The starting design was a 118-residue nanobody directed at a GIY-YIG nuclease family protein from Vibrio, possibly one domain of it.

Target: MIEVFKISKLSEARAIKCLPYDEYTYPYPIRLTCILQCTTNPNLIKVGRSYDLYERVKTINRQTQKWANLSFELKYVIRSNPVLENAFKLELRNNKHPLNSKIDGSEELYDISGYAWKRLSTLVRKVVSIQQHT

Starting nanobody: EVQLQASGGGLVQPGGSLRLSCAASGIKYPIESMSWYRQAPGKQREVVATIDSDGSPDYQDSVEGRFTISRDMAKNTVYLQMNSLKPEDTAVYFCNAWVTGRVLRDYWGQGTQVTVSS

Structure prediction before any mutation:
Amino acid sequence: MIEVFKISKLSEARAIKCLPYDEYTYPYPIRLTCILQCTTNPNLIKVGRSYDLYERVKTINRQTQKWANLSFELKYVIRSNPVLENAFKLELRNNKHPLNSKIDGSEELYDISGYAWKRLSTLVRKVVSIQQHT
Amino acid sequence: EVQLQASGGGLVQPGGSLRLSCAASGIKYPIESMSWYRQAPGKQREVVATIDSDGSPDYQDSVEGRFTISRDMAKNTVYLQMNSLKPEDTAVYFCNAWVTGRVLRDYWGQGTQVTVSS
Repeated sequence: MIEVFKISKLSEARAIKCLPYDEYTYPYPIRLTCILQCTTNPNLIKVGRSYDLYERVKTINRQTQKWANLSFELKYVIRSNPVLENAFKLELRNNKHPLNSKIDGSEELYDISGYAWKRLSTLVRKVVSIQQHT
Repeated sequence: EVQLQASGGGLVQPGGSLRLSCAASGIKYPIESMSWYRQAPGKQREVVATIDSDGSPDYQDSVEGRFTISRDMAKNTVYLQMNSLKPEDTAVYFCNAWVTGRVLRDYWGQGTQVTVSS
């Protein structure tokens, strides 16, 4: 089962607990997949994963403000086994931002202005719906 | 329980038209979006067109200008008008609906076959 949480306030992320792994093979919980959107440019998004999204978003914003003068809001959290970060990265493989991984805070930065679909919600729903049927 | 009933598929010649319908029943919460996907043999299922609760449509580049998605909000029904059909449009077409809630959830209809061949 894949669960999609639409986030309107960062504090909502604190209520979303990670799924457990099989304790015989990997005792740590499964990280949550996160989708962030730039506050001043809706075409810039970040894809990531973390055990603690509240702190992760704050860390991301410290880095992106320092090096790129950009701020990001958490828009979606996806709770799934396995984590879906790589599914989103594969979908966006042709939409990497030119600065992706070239400066601190630019890791997993994508520009969806050239993406096949106009809306972030369509990207999220498409990836999740397809993954639930594989 | 939520059920999506798709219909309207068939066999048509290149350049022909078809209209697909998908009716949703058992809906207890508002539908956030309805979409048409398609799957050709040996390929992954792909989104073709989507329409949000505000009526805003979005289309895959390969069908834009030829296909029109529309929605009857009162009947919880989505339509796909497919014009200027090409052999590459041949696939099983599926409807999908995302329903609001604390956790967003999607539902799928059974597929309807569309075949474009001379």

Residues are numbered sequentially along each chain, without an antibody numbering scheme. Every structure and outcome described here was computed, and no binding was measured.

The nanobody lay across the target's N-terminal strand and C-terminal helix. Its CDR3 ran alongside target E3 to K6 and reached the helix, while CDR1 and CDR2 faced the basic target residues K6, K118, R119 and R125. Framework residues touched target W117, K126 and H133. Each candidate was made from, and compared with, the best design so far, called the baseline.

## Candidate 1: R102G

R102, in the binder's CDR3, only grazed target F5. Swapping it for glycine was expected to hurt. G102 brushed target V4 and F5, while binder W98 lost its contacts with target V128 and S129. Added flexibility may have unsettled this version of the loop.

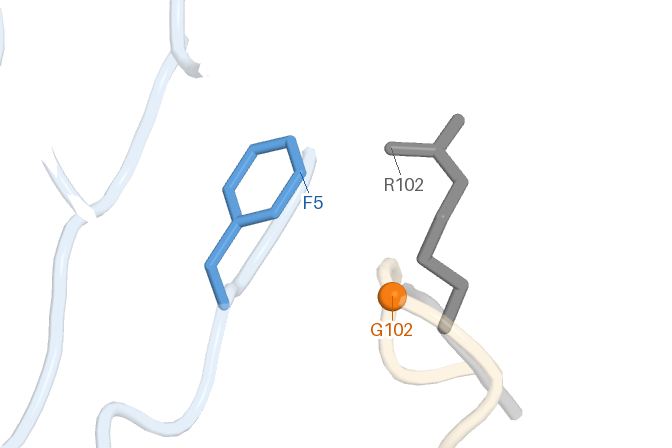
R102G near target F5, with the old side chain in gray, the new in orange and target residues in blue. In every panel, a dashed line is a polar contact in that particular model; the text follows the consensus of the predictions, so the two can differ.

## Candidate 2: D54N

D54 in CDR2 formed a salt bridge with target R119. With asparagine there, predicted affinity was essentially unchanged, and the baseline stayed. N54 made no lasting contact, suggesting that this bridge was dispensable.

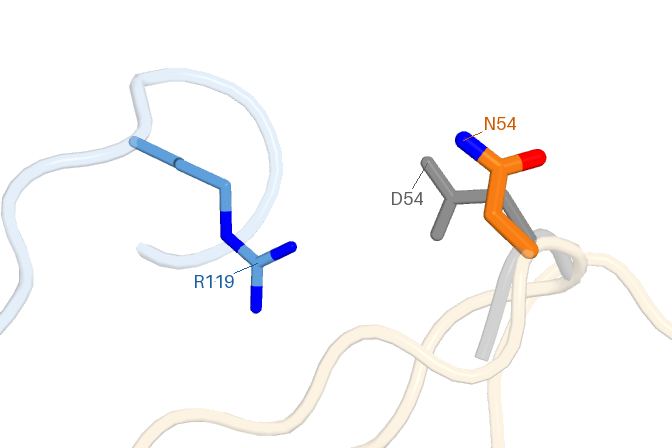
D54N beside target R119.

## Candidate 3: L104N

L104 in CDR3 hydrogen-bonded backbone to backbone with target V4 and packed against V4 and K6. The swap to asparagine was computed to be strongly unfavorable. No reliable binding arrangement emerged, perhaps because a polar amide could not replace leucine's fit against the strand.

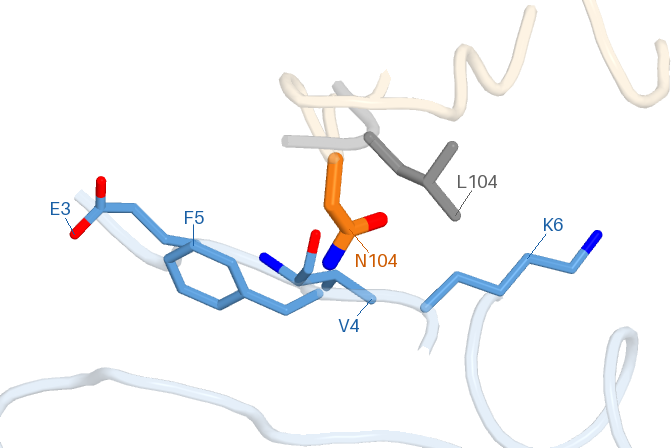
L104N laid onto the baseline pose, with target E3, V4, F5 and K6.

## Candidate 4: S56D

S56 in CDR2 made a hydrogen bond to target R119. Aspartate increased predicted affinity and was carried forward. D56 formed salt bridges with target K118 and R119, and binder P57 gained a backbone hydrogen bond to K118. A negative charge probably suited this basic patch.

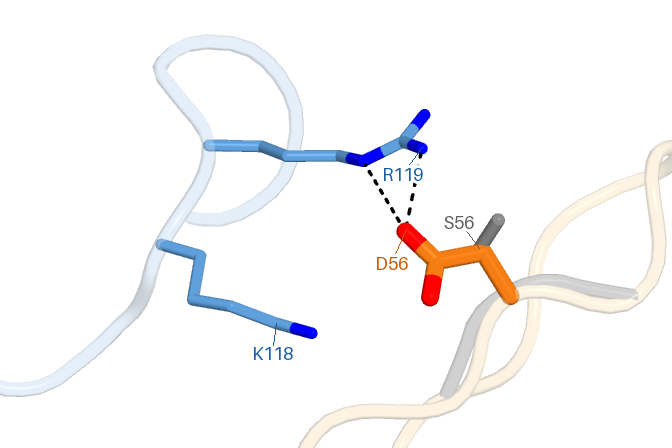
S56D with target K118 and R119.

## Candidate 5: E32D+D58N

In the baseline, E32 in CDR1 bridged target K6 and R125, while D58 in CDR2 rested on target W117 and K118 and hydrogen-bonded to the K118 backbone. Together, the swaps were expected to hurt greatly. The shorter D32 kept only the R125 bridge, and N58 bonded to the W117 backbone instead. Both sites changed, so this candidate alone could not apportion the loss.

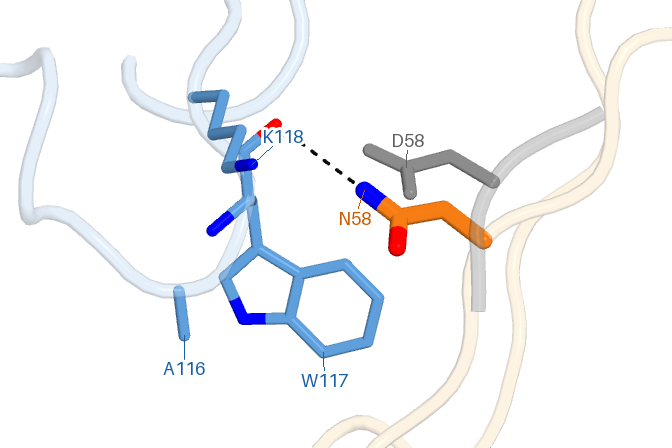
D58N with target A116, W117 and K118.

## Candidate 6: L104S

Serine replaced L104, which had paired with and packed against target V4. Predicted affinity fell sharply. The binder shifted, S104 made a backbone hydrogen bond to target Q132 instead, and binder D52 and D54 lost their bridges to target R119. Leucine's fit apparently helped hold the whole binder in register.

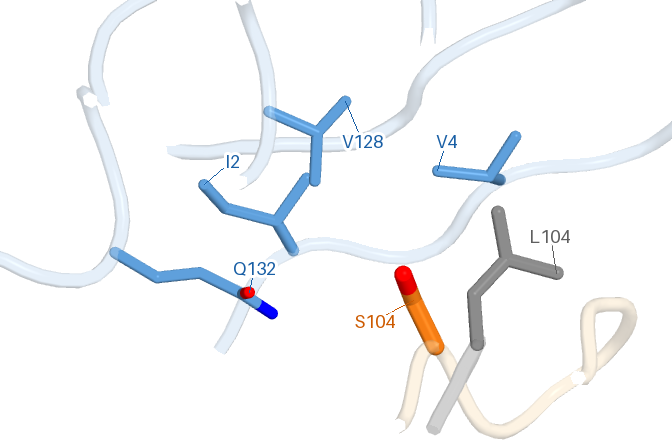
L104S with the old binder laid onto the new pose, showing target I2, V4, V128 and Q132.

## Candidate 7: D58N

Here D58, which lay against target W117 and K118, was changed alone. The swap was computed to be unfavorable. N58 again bonded to the W117 backbone, and two salt bridges disappeared: binder D54 to target R119, and binder D56 to target K118. The missing charge was a plausible cause. Since candidate 5 fared worse still, E32D probably carried its own cost.

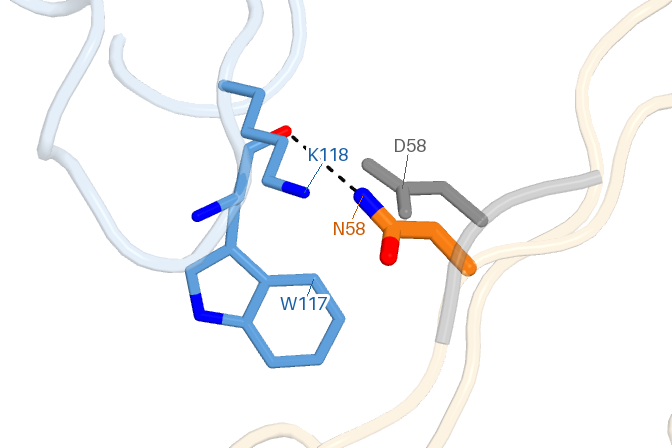
D58N with target W117 and K118.

## Candidate 8: R102Y

Tyrosine took the place of R102, which had made only a glancing contact with target F5. This was expected to hurt severely, and the complex could not be modelled with confidence. So little original contact did not explain the loss, though the ring may have disturbed CDR3's shape.

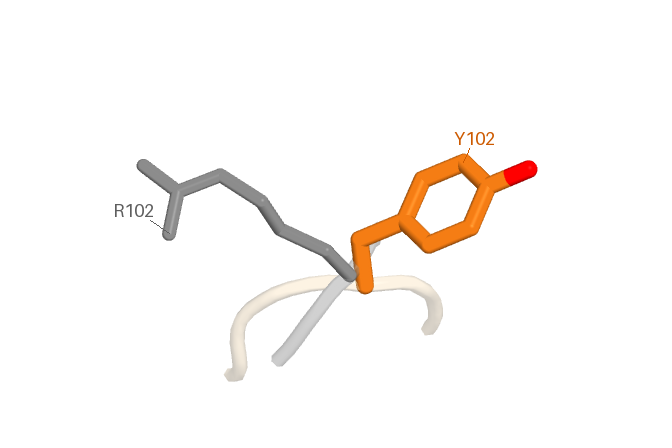
R102Y laid onto the baseline pose, with no target residue close enough to draw.

## Candidate 9: W98Q

W98 in CDR3 packed against target V4, R125 and V128 and hydrogen-bonded to S129. Glutamine brought a large decrease in predicted affinity, leaving no dependable pose. It could still offer a hydrogen bond, but presumably lacked the broad ring needed to span strand and helix.

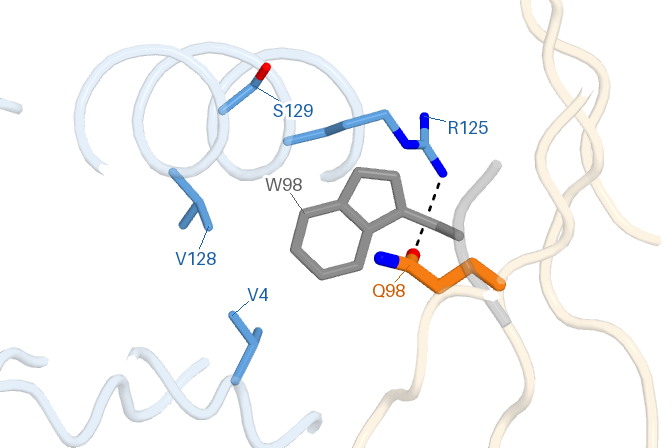
W98Q with target V4, R125, V128 and S129.

## Candidate 10: D56S+P57T

In CDR2, D56 bridged target K118 and R119, and the P57 backbone bonded to K118. Changing both was computed to be unfavorable. S56 and T57 only skimmed the patch. Undoing S56D likely contributed, while the effect of losing proline's rigidity could not be separated.

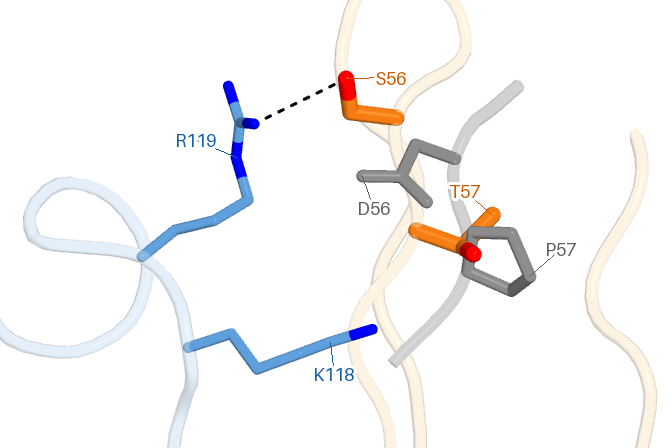
D56S+P57T with target K118 and R119.

## Candidate 11: E32W+R105W

E32 held salt bridges to target K6 and R125, whereas R105 in CDR3 had no persistent target contact. Two tryptophans in their place lowered predicted affinity steeply, and no credible pose was found. Putting a bulky, neutral ring between two positive charges could have been responsible, but R105W might also have mattered.

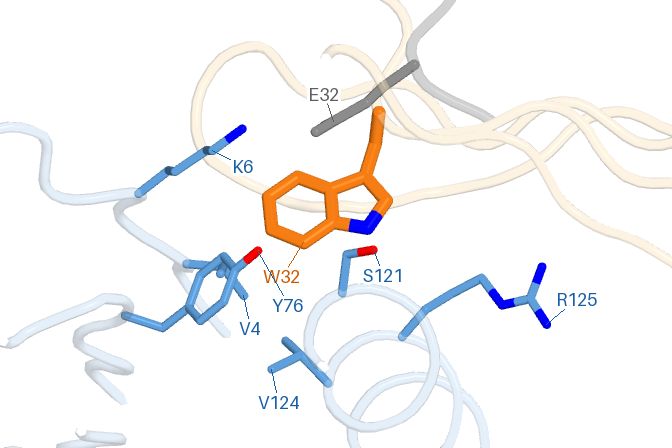
E32W with target V4, K6, Y76, S121, V124 and R125.

## Candidate 12: D106V

D106 in CDR3 hydrogen-bonded to and packed against target S129. Valine was expected to help, and it joined S56D in the baseline. V106 only lightly touched target S129 and Q132, while binder W108 gained packing on target T134. These contacts explained little, but removing a carboxylate may have lowered the cost of shedding water beside the uncharged end of the helix.

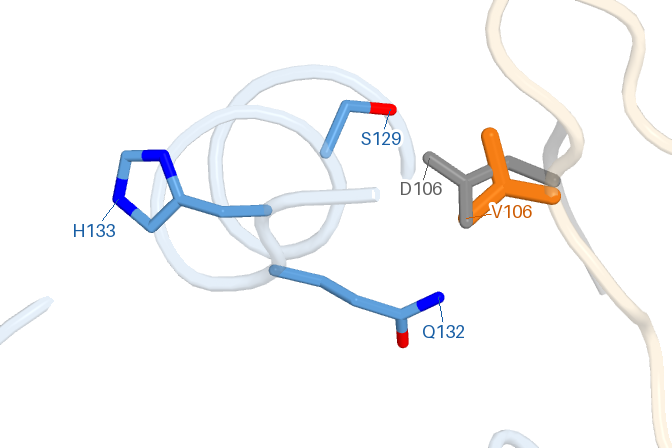
D106V with target S129, Q132 and H133.

## Candidate 13: L104I

L104, still paired with and packed against target V4, was swapped for its isomer. The change was computed to be highly unfavorable. I104 kept the backbone bond and packed on target V4 and K6, although two CDR2 salt bridges were lost. The local contacts did not account for such a drop; branching closer to the backbone may have fitted poorly.

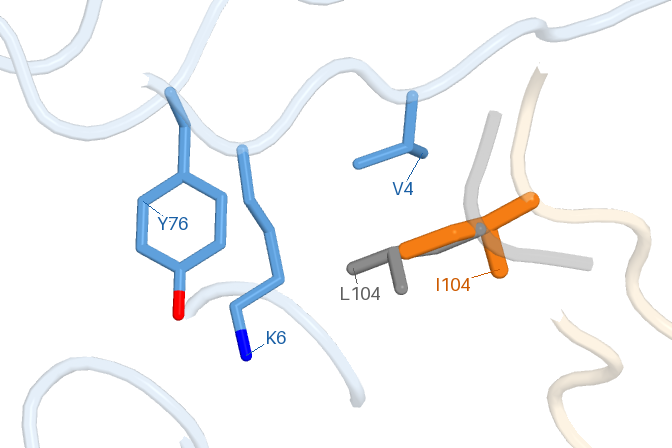
L104I with target V4, K6 and Y76.

## Candidate 14: D56E

D56, bridging target K118 and R119, was lengthened to glutamate. Predicted affinity stayed about level, so aspartate was retained. E56 packed on R119 without either bridge, suggesting that nearby negative charge mattered more than exact pairing.

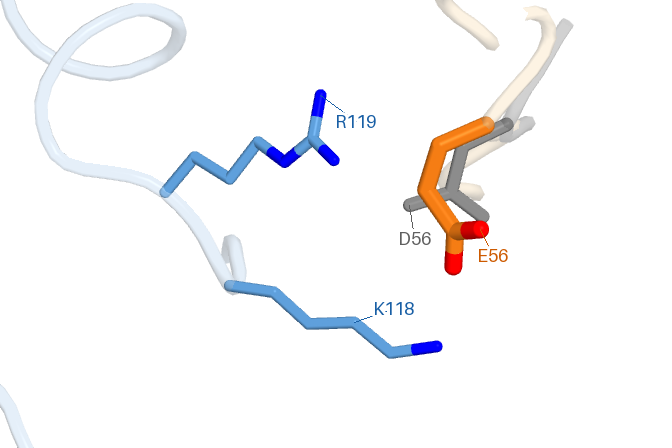
D56E with target K118 and R119.

## Candidate 15: D58E

Glutamate replaced D58, which sat against target W117 and K118. The swap was computed to be neutral and was not adopted. E58 kept the bond to the K118 backbone, bridged target R119 and hydrogen-bonded to target T122. The two neighboring bridges lost with D58N vanished here too, so the retained charge and new contacts may have compensated.

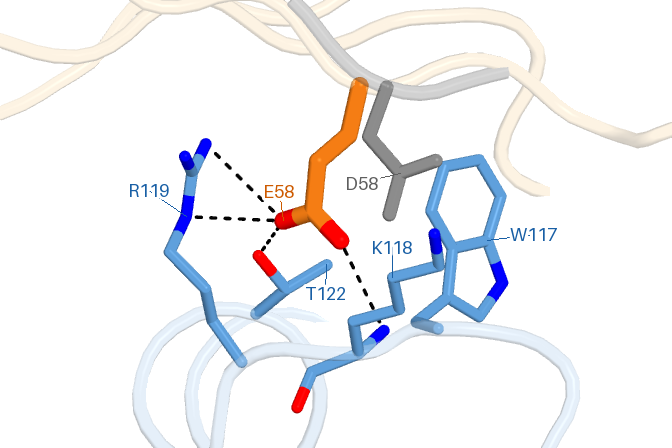
D58E with target W117, K118, R119 and T122.

## Candidate 16: E32Q

E32, which bridged target K6 and R125, became glutamine. This was expected to hurt substantially. Q32 scarcely reached R125, and two CDR2 salt bridges were also lost. Because glutamine is nearly the same size, the result pointed to a need for the charge.

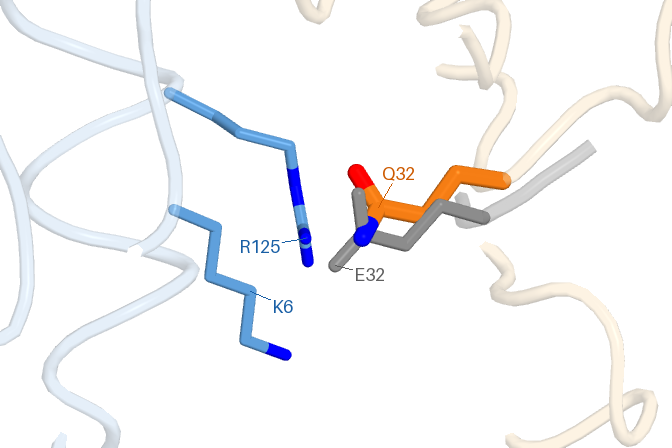
E32Q with target K6 and R125.

## Candidate 17: N96T+L104Y

In CDR3, N96 hydrogen-bonded to target S129 and L104 lay along target V4. Swapping both greatly decreased predicted affinity. T96 had no stable contact, and Y104 kept the backbone bond but packed on target K6 instead of V4. Earlier swaps at binder position 104 made tyrosine a suspect, although neither change was isolated.

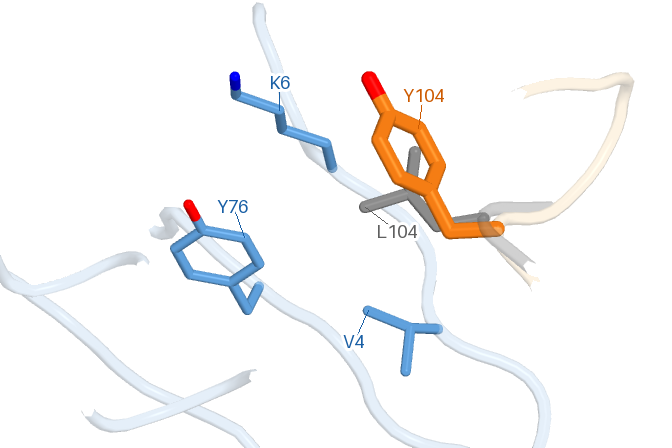
L104Y with target V4, K6 and Y76.

## Candidate 18: T100D+R102G

Within CDR3, T100 had no regular target contact and R102 just brushed target V4 and F5. The pair was computed to be favorable and was kept. Neither new residue held a contact, but binder R105 gained a salt bridge to target E3 and binder V106 packed on target S129. A reshaped loop, or a more negative charge near a basic surface, might explain the gain. R102G alone had been unfavorable on the starting design and T100D was never tried alone, so neither could be credited separately.

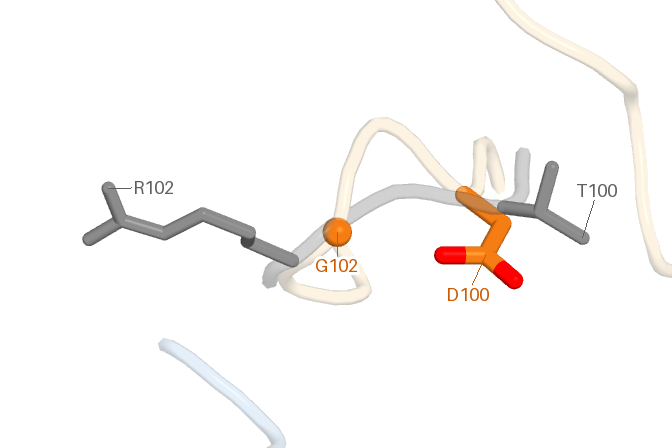
T100D+R102G, with no target residue close enough to draw.

## The resulting design

Candidate 18 was the best overall, carrying S56D+T100D+R102G+D106V. Its modelled interface was confident, and its predicted affinity was far above that of the start.

Final nanobody: EVQLQASGGGLVQPGGSLRLSCAASGIKYPIESMSWYRQAPGKQREVVATIDSDGDPDYQDSVEGRFTISRDMAKNTVYLQMNSLKPEDTAVYFCNAWVDGGVLRVYWGQGTQVTVSS

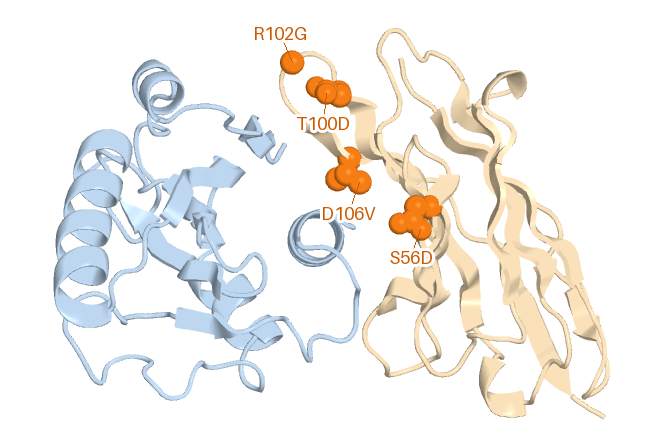
The final complex, with the target in pale blue, the binder in pale orange and the changed side chains as orange spheres.

## What the target wants from a binder

The predictions favored a closely fitted CDR3 flanked by acidic residues. Binder W98 supplied a large ring across target V4, R125 and V128, and binder L104 paired with the target strand at V4. Leucine's particular shape seemed necessary, as even isoleucine was strongly disfavored. Binder position 32 called for glutamate, with the charge and apparently the reach to bridge target K6 and R125.

Facing target K118 and R119, the predictions favored aspartate or glutamate at binder positions 56 and 58, while the charge at 54 was dispensable. Valine was preferred to aspartate at binder position 106, beside target S129 and Q132, and D100 with G102 was favored as a pair. The changes to avoid were replacing binder W98 or L104, neutralizing E32 or D58, and placing tyrosine at 102, where even a residue with little target contact had a large predicted effect.